A protein surface that mixes exposed aromatic rings with charged groups poses a double problem: a binder must shield the rings from water while replacing the hydrogen bonds that polar groups lose on burial. The target here, a polymerase beta nucleotidyltransferase domain-containing protein from Methanomassiliicoccales, presented such a surface, largely helical, to a nanobody. All structures and binding outcomes described below were computed, and none was measured in an assay.

Target sequence: MALAIRSNENVSRLADAVLPLVSKYHIEKVWLFGSRARGTEHESSDFDVCILPSEQFSFSDYYYFEKELSEILNSEVHVMTRGALESEHDQFYNNVVRDEVLVYG

Starting nanobody: QLQLVESGGGLVQAGGSLRLSCTASGSVKYEGWFRQGPGKEREFVAYIYVSSGSTYYADSVKGRFTISRDNAKNTLYLQMNSLKSEDTAVYYCAAIGGSGPGRMVWGKGTRVTVSS

The two are predicted to dock like this:
Amino acid sequence: MALAIRSNENVSRLADAVLPLVSKYHIEKVWLFGSRARGTEHESSDFDVCILPSEQFSFSDYYYFEKELSEILNSEVHVMTRGALESEHDQFYNNVVRDEVLVYG
Amino acid sequence: QLQLVESGGGLVQAGGSLRLSCTASGSVKYEGWFRQGPGKEREFVAYIYVSSGSTYYADSVKGRFTISRDNAKNTLYLQMNSLKSEDTAVYYCAAIGGSGPGRMVWGKGTRVTVSS
Repeated sequence: MALAIRSNENVSRLADAVLPLVSKYHIEKVWLFGSRARGTEHESSDFDVCILPSEQFSFSDYYYFEKELSEILNSEVHVMTRGALESEHDQFYNNVVRDEVLVYG
Repeated sequence: QLQLVESGGGLVQAGGSLRLSCTASGSVKYEGWFRQGPGKEREFVAYIYVSSGSTYYADSVKGRFTISRDNAKNTLYLQMNSLKSEDTAVYYCAAIGGSGPGRMVWGKGTRVTVSS
């Protein structure tokens, strides 16, 4: 694994962390965004994660996915769904799609 | 920002009943209850999908708890019947909003104590 660029390290960490969870919690795609995708994070920065869930995805899946992912990464994780992101094409949307990196799917 | 305010917790005897409320400050897509008992991890209790009215329950509460929503008041309810000592917990309202970043939002919790 090459660790020459910080955004690659965060991408690799997230990709490895979600792999055992995506089938369990009915998740089709995962993106990293925010400071960790840009490589501008602090050591204590959150992982900002967007997911595309399948139709089987439930409210309890959301909670347990976020909690378990946070435990694996030993970091705070903030999850949003792709549907929520795409519901309004505002500045937040523009910032996410500018920076996002697909890590699974 | 979406905010959730719970109420209705208290002390109740085993076999008794209690009704929890949660008022949301904005639109919600999913809304539900989680609880955390002494020395335990937070666990799912029940939720409702607001658009369809579909409800879902953890096995441990099926047949005893009923989740419902008054959409006009933007208020979620949890009717808890046949309460047991293992139902003792802080009960948290949680929701995913109908707009914005779609993150799960939590209330501060309301304490339920079931005494024998």

Residues are numbered sequentially along each chain, not by an antibody scheme. In the starting model, the nanobody's framework and its first and third binding loops (CDR1 and CDR3) gathered around target F59, Y62, Y63 and Y64. Each variant was made from, and compared with, the best design so far, termed the reference.

## Variant 1: Y47F and R103N

The Y47F/R103N variant was predicted to bind less strongly than the reference and was discarded. Binder Y47, bordering CDR2, had rested against target S58 and F59, while R103 in CDR3 had contacted target H78 and formed a salt bridge with D48. Losing the hydroxyl or the charge may have mattered, but the variant could not be placed reliably on the target.

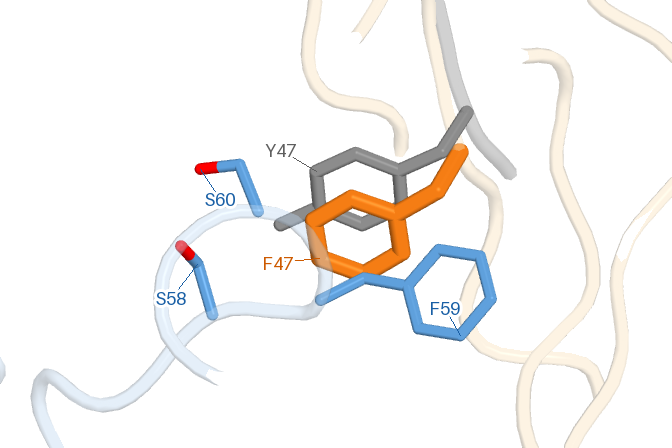
Binder mutation Y47F, with the old side chain in gray, the new one in orange, and target S58, F59 and S60 in blue. Here and below, any dashes link polar atoms that lie close in one sampled model; the text follows the consensus of the predictions, so the two can differ.

## Variant 2: I96Y and M104V

Relative to the reference, I96Y with M104V made the modelled interaction weaker, and neither was kept. Both original CDR3 residues had lain against target F59 and Y62, with M104 also reaching Y63. A bulkier ring and a shorter, branched side chain might fit these aromatics poorly, although no dependable structure emerged to show it.

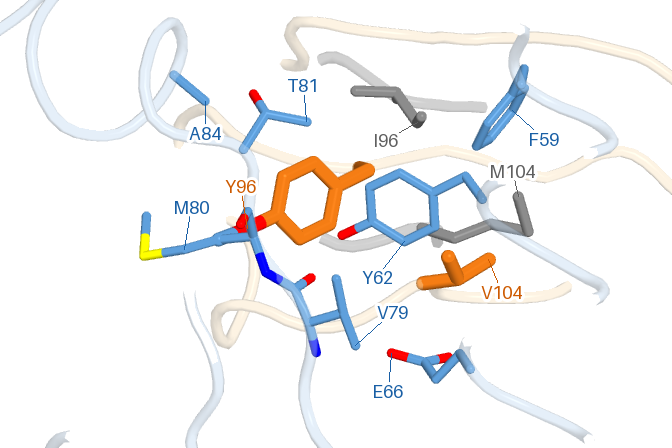
Binder mutations I96Y and M104V, with target residues including F59, Y62 and M80.

## Variant 3: S99T and G102R

In the computational screen, S99T with G102R was predicted to strengthen binding, and this variant became the reference. Binder G102 had offered a backbone hydrogen bond to target Y62. Arginine instead lay against target M80, A84, L85 and F92, hydrogen-bonded to the backbone of A84 and E88, and formed a salt bridge with D90. Its hydrocarbon stem and charged tip appeared to suit a nonpolar patch with an acidic rim.

Binder P101 lost its contact with target F92, and position 99, which had grazed target S87, made no lasting contact as threonine. Arginine was therefore the likelier contributor, though the mutations were not separated.

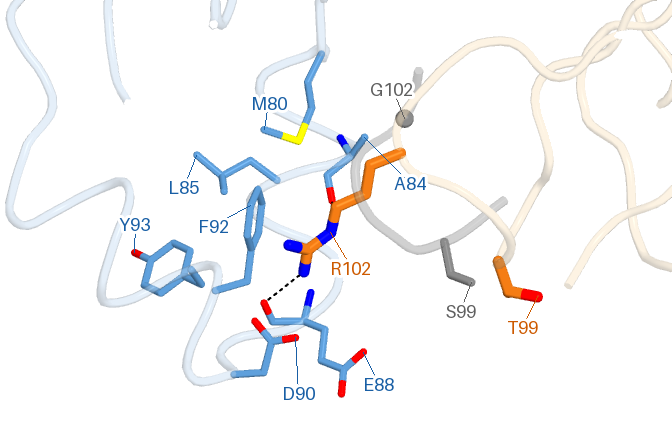
Binder mutations G102R and S99T, with target residues including M80, A84, L85, D90 and F92.

## Variant 4: Y30F and R102N

The Y30F/R102N variant appeared, by prediction, to bind less strongly than the reference and was set aside. Binder Y30 in CDR1 had contacted target F59. Asparagine at 102, short and neutral, probably could not span target M80 to D90 as arginine had, but the complex was too uncertain to assign the loss to either mutation.

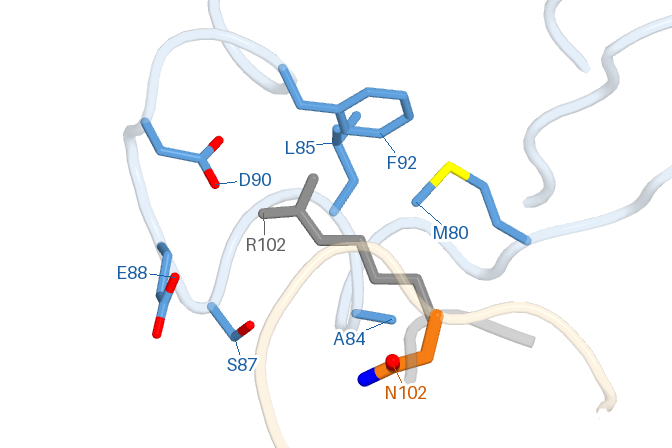
Binder mutation R102N, with target residues including M80, E88, D90 and F92.

## Variant 5: Y30T

Compared with the reference, Y30T made the predicted interaction stronger and was carried forward. Threonine contacted target F59 just as tyrosine had, so a ring was evidently unnecessary at this CDR1 position. The contacts did not explain the gain.

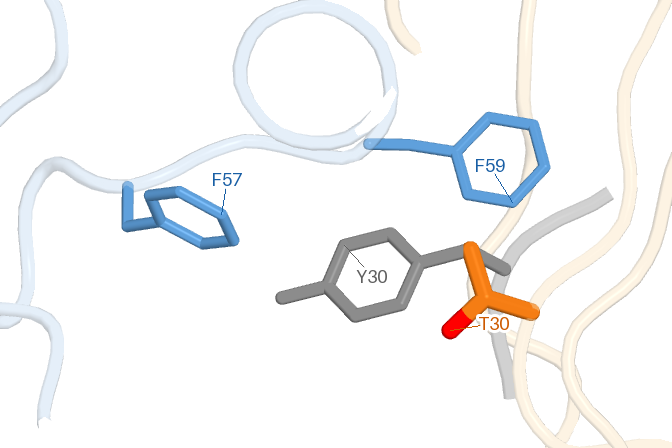
Binder mutation Y30T beside target F57 and F59.

## Variant 6: A94V

A94V was predicted to weaken binding greatly and was rejected. At the base of CDR3, valine still met target F59, as alanine had. However, binder F34 lost contact with target F59, and binder F44 no longer lay against target Y64. The added methyl groups plausibly crowded a tight junction and shifted the framework. Binder E41 also moved away from the like-charged target E71, but any relief was evidently insufficient.

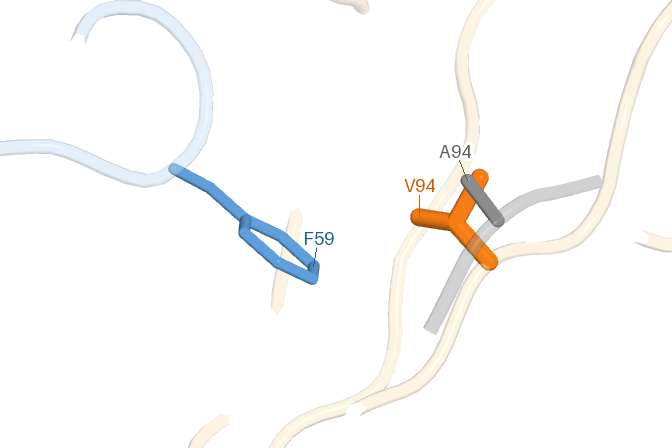
Binder mutation A94V beside target F59.

## Variant 7: E31M and Y47Q

The E31M/Y47Q variant was expected to bind less strongly than the reference and was not retained. Position 31 in CDR1 only brushed target F59 in either form. Q47 stayed against F59 and hydrogen-bonded to its backbone, but lacked tyrosine's contact with target S58. Binder F44 exchanged its packing against target Y64 for F59, and binder R102 added a hydrogen bond to the backbone of target L85. The new polar bonds may not have repaid the lost aromatic packing.

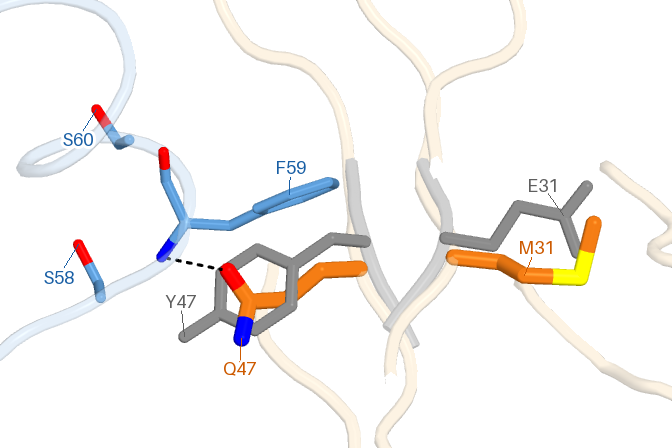
Binder mutations Y47Q and E31M beside target S58, F59 and S60.

## Variant 8: T30M and R103T

Relative to the reference, T30M with R103T made the computed interaction far weaker, and both were dropped. Binder T30 had touched target F59, while R103 by this stage both lay against target H78 and hydrogen-bonded to it. Threonine may have been too short to do likewise, but no trustworthy arrangement was obtained.

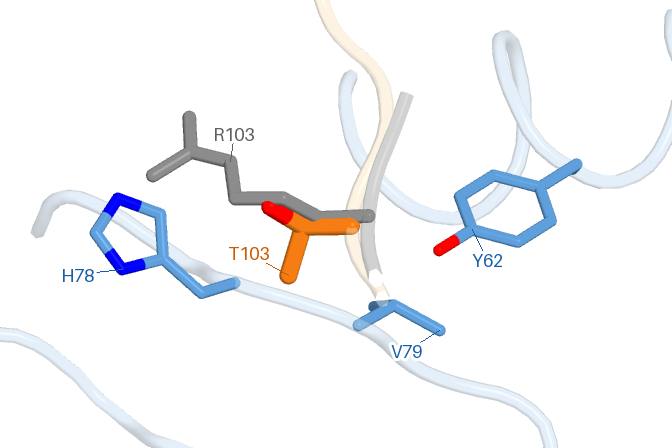
Binder mutation R103T with target Y62, H78 and V79.

## Variant 9: A94M and R103S

In the screen, A94M with R103S was predicted to weaken binding severely, leaving the reference unchanged. The model did not settle on a binding geometry. Methionine could have crowded target F59, as suspected for valine, while serine probably lacked arginine's reach toward target H78.

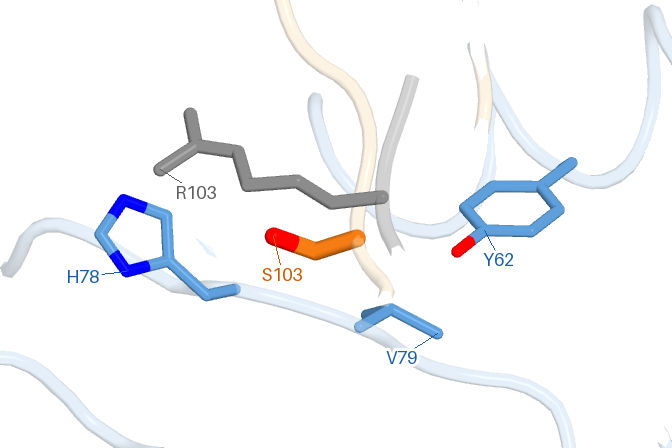
Binder mutation R103S with target Y62, H78 and V79.

## Variant 10: R103L

The R103L variant was predicted to bind far less strongly than the reference and was discarded. Leucine preserved the packing against target H78 but could not supply the hydrogen bond. This single mutation suggested that nonpolar contact was insufficient here, and that arginine's polar, charged end mattered.

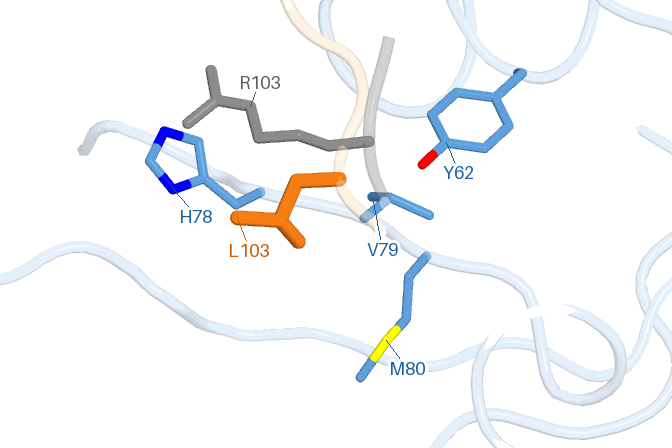
Binder mutation R103L with target Y62, H78, V79 and M80.

## Variant 11: Y47E and A94L

Against the reference, Y47E with A94L made the modelled interaction much weaker, and neither was adopted. Both original residues had bordered target F59, with Y47 also covering S58. A carboxylate beside that ring would be costly to bury, and leucine might overfill alanine's space, but there was no reliable complex in which to check either idea.

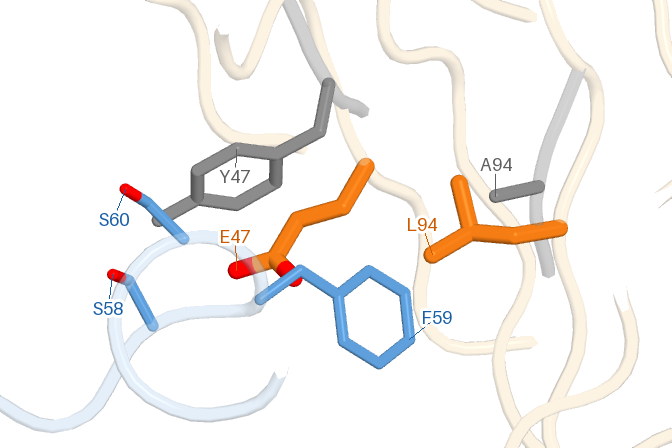
Binder mutations Y47E and A94L beside target S58, F59 and S60.

## Variant 12: I96W and R103A

I96W with R103A was predicted to weaken binding sharply, so the reference stood. Tryptophan introduced a large ring where isoleucine had fitted against target F59 and Y62, and alanine removed the group that had bonded to target H78. The nanobody's placement was uncertain, and losing arginine might alone have accounted for the result.

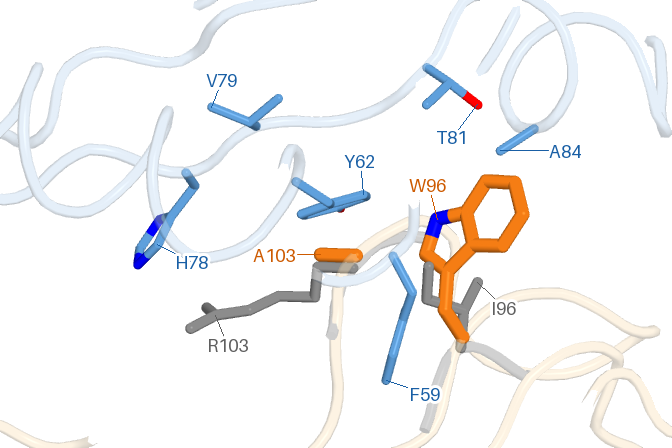
Binder mutations I96W and R103A, with target residues including F59, Y62 and H78.

## Variant 13: E31L and A95D

The E31L/A95D variant was computed to bind far less strongly than the reference and was rejected. Both original residues had only skimmed target F59, and no credible complex emerged, so contacts offered little explanation. A charge at the base of CDR3 may have disturbed the loop itself.

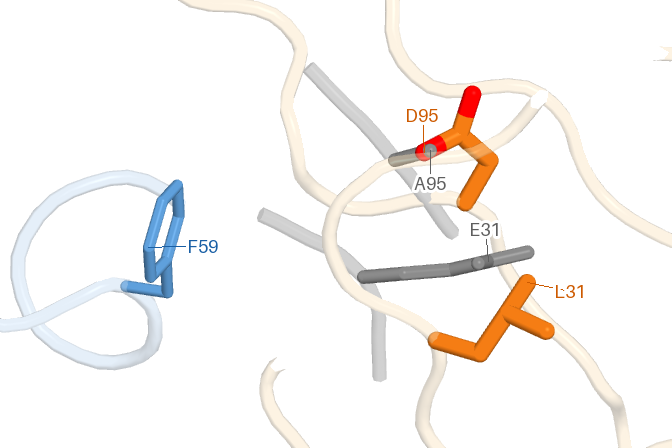
Binder mutations E31L and A95D near target F59.

## Variant 14: E31Q and P101Y

Relative to the reference, E31Q with P101Y made the predicted interaction stronger, and both were carried forward. Q31, like glutamate, only grazed target F59. Y101 brushed target A84, whereas proline had by then held no stable contact. Elsewhere, binder R102 gained a hydrogen bond to the backbone of target L85, and binder M104 lost contact with target Y63. Removing a charge or releasing proline's constraint on CDR3 could have helped, but neither effect was isolated.

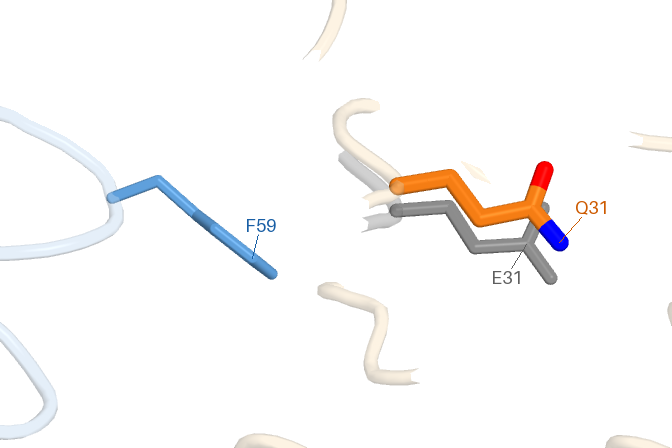
Binder mutation E31Q near target F59.

## Variant 15: R102Y

In the screen, R102Y was predicted to weaken binding greatly and was not kept. Tyrosine still covered target M80, A84, L85 and F92, and its backbone hydrogen-bonded to target Y62. However, the bonds to the backbone of target A84, L85 and E88 disappeared, and the salt bridge with D90 became a hydrogen bond. Arginine's advantage thus seemed to lie in its guanidinium group, which combines positive charge with several hydrogen-bond donors.

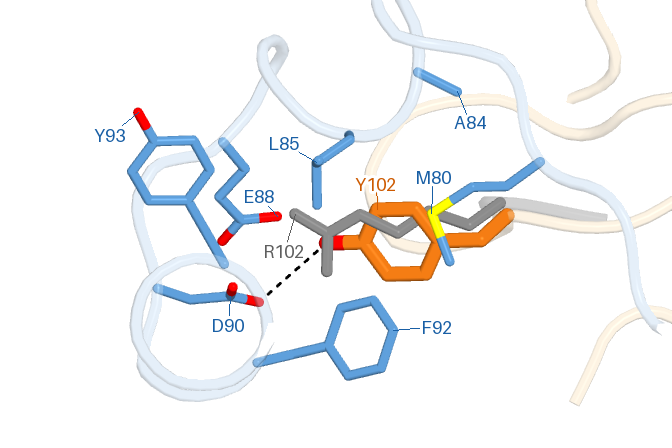
Binder mutation R102Y, with target residues including A84, L85, E88, D90 and F92.

## Variant 16: V28A

The V28A variant was predicted to bind more strongly than the reference and replaced it. Neither side chain at this CDR1 position made persistent contact with the target, although binder M104 gained a backbone hydrogen bond to target Y62. The benefit was presumably indirect, by a route the contacts did not reveal.

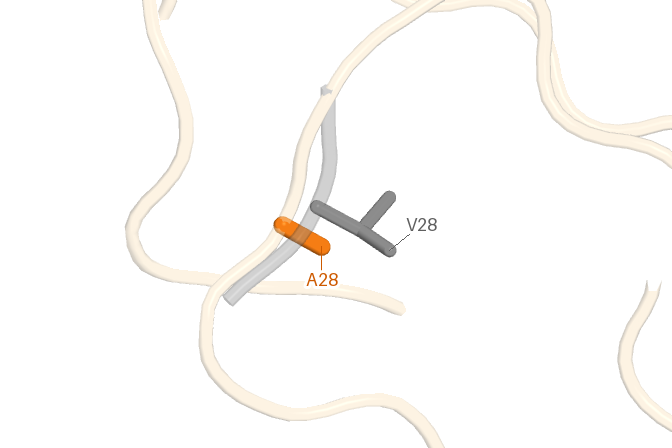
Binder mutation V28A, with no target residue close enough to be drawn.

## The resulting design and the demands of the site

The best design overall was variant 16, which carried V28A, Y30T, E31Q, S99T, P101Y and G102R. It was predicted to bind far more strongly than the starting nanobody, and its interface was modelled with confidence.

Final sequence: QLQLVESGGGLVQAGGSLRLSCTASGSAKTQGWFRQGPGKEREFVAYIYVSSGSTYYADSVKGRFTISRDNAKNTLYLQMNSLKSEDTAVYYCAAIGGTGYRRMVWGKGTRVTVSS

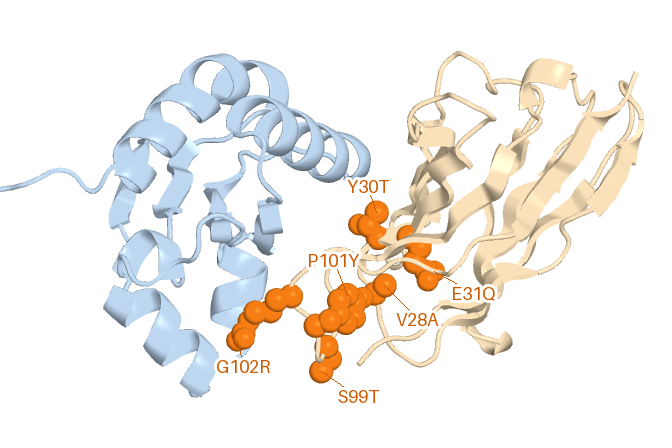
The whole final complex, with the target in pale blue, the binder in pale orange, and side chains that differ from the start as orange spheres.

The predictions favored a close-fitting, largely nonpolar cradle for target F59, built from binder T30, F34, Y47, A94, I96 and M104. Threonine was preferred to tyrosine at 30, and every variant that enlarged A94 fared far worse. Variants that replaced Y47 or put a ring at 96 also lost ground, though always alongside another mutation. Binder F34, R42 and W106 covered target Y63, binder F44 met target S60 and Y64, and binder E41 paired with target K67, but none of these was varied.

Beside this aromatic region, the predictions favored arginine at both 102 and 103. The former crossed the target's M80 and F92 patch to reach backbone groups and D90, and the latter hydrogen-bonded to target H78. Peripheral binder positions 28, 31, 99 and 101 left some room for adjustment. The changes most clearly disfavored were extra bulk at 94 and replacements for either arginine that kept the packing but gave up the charged, hydrogen-bonding tip.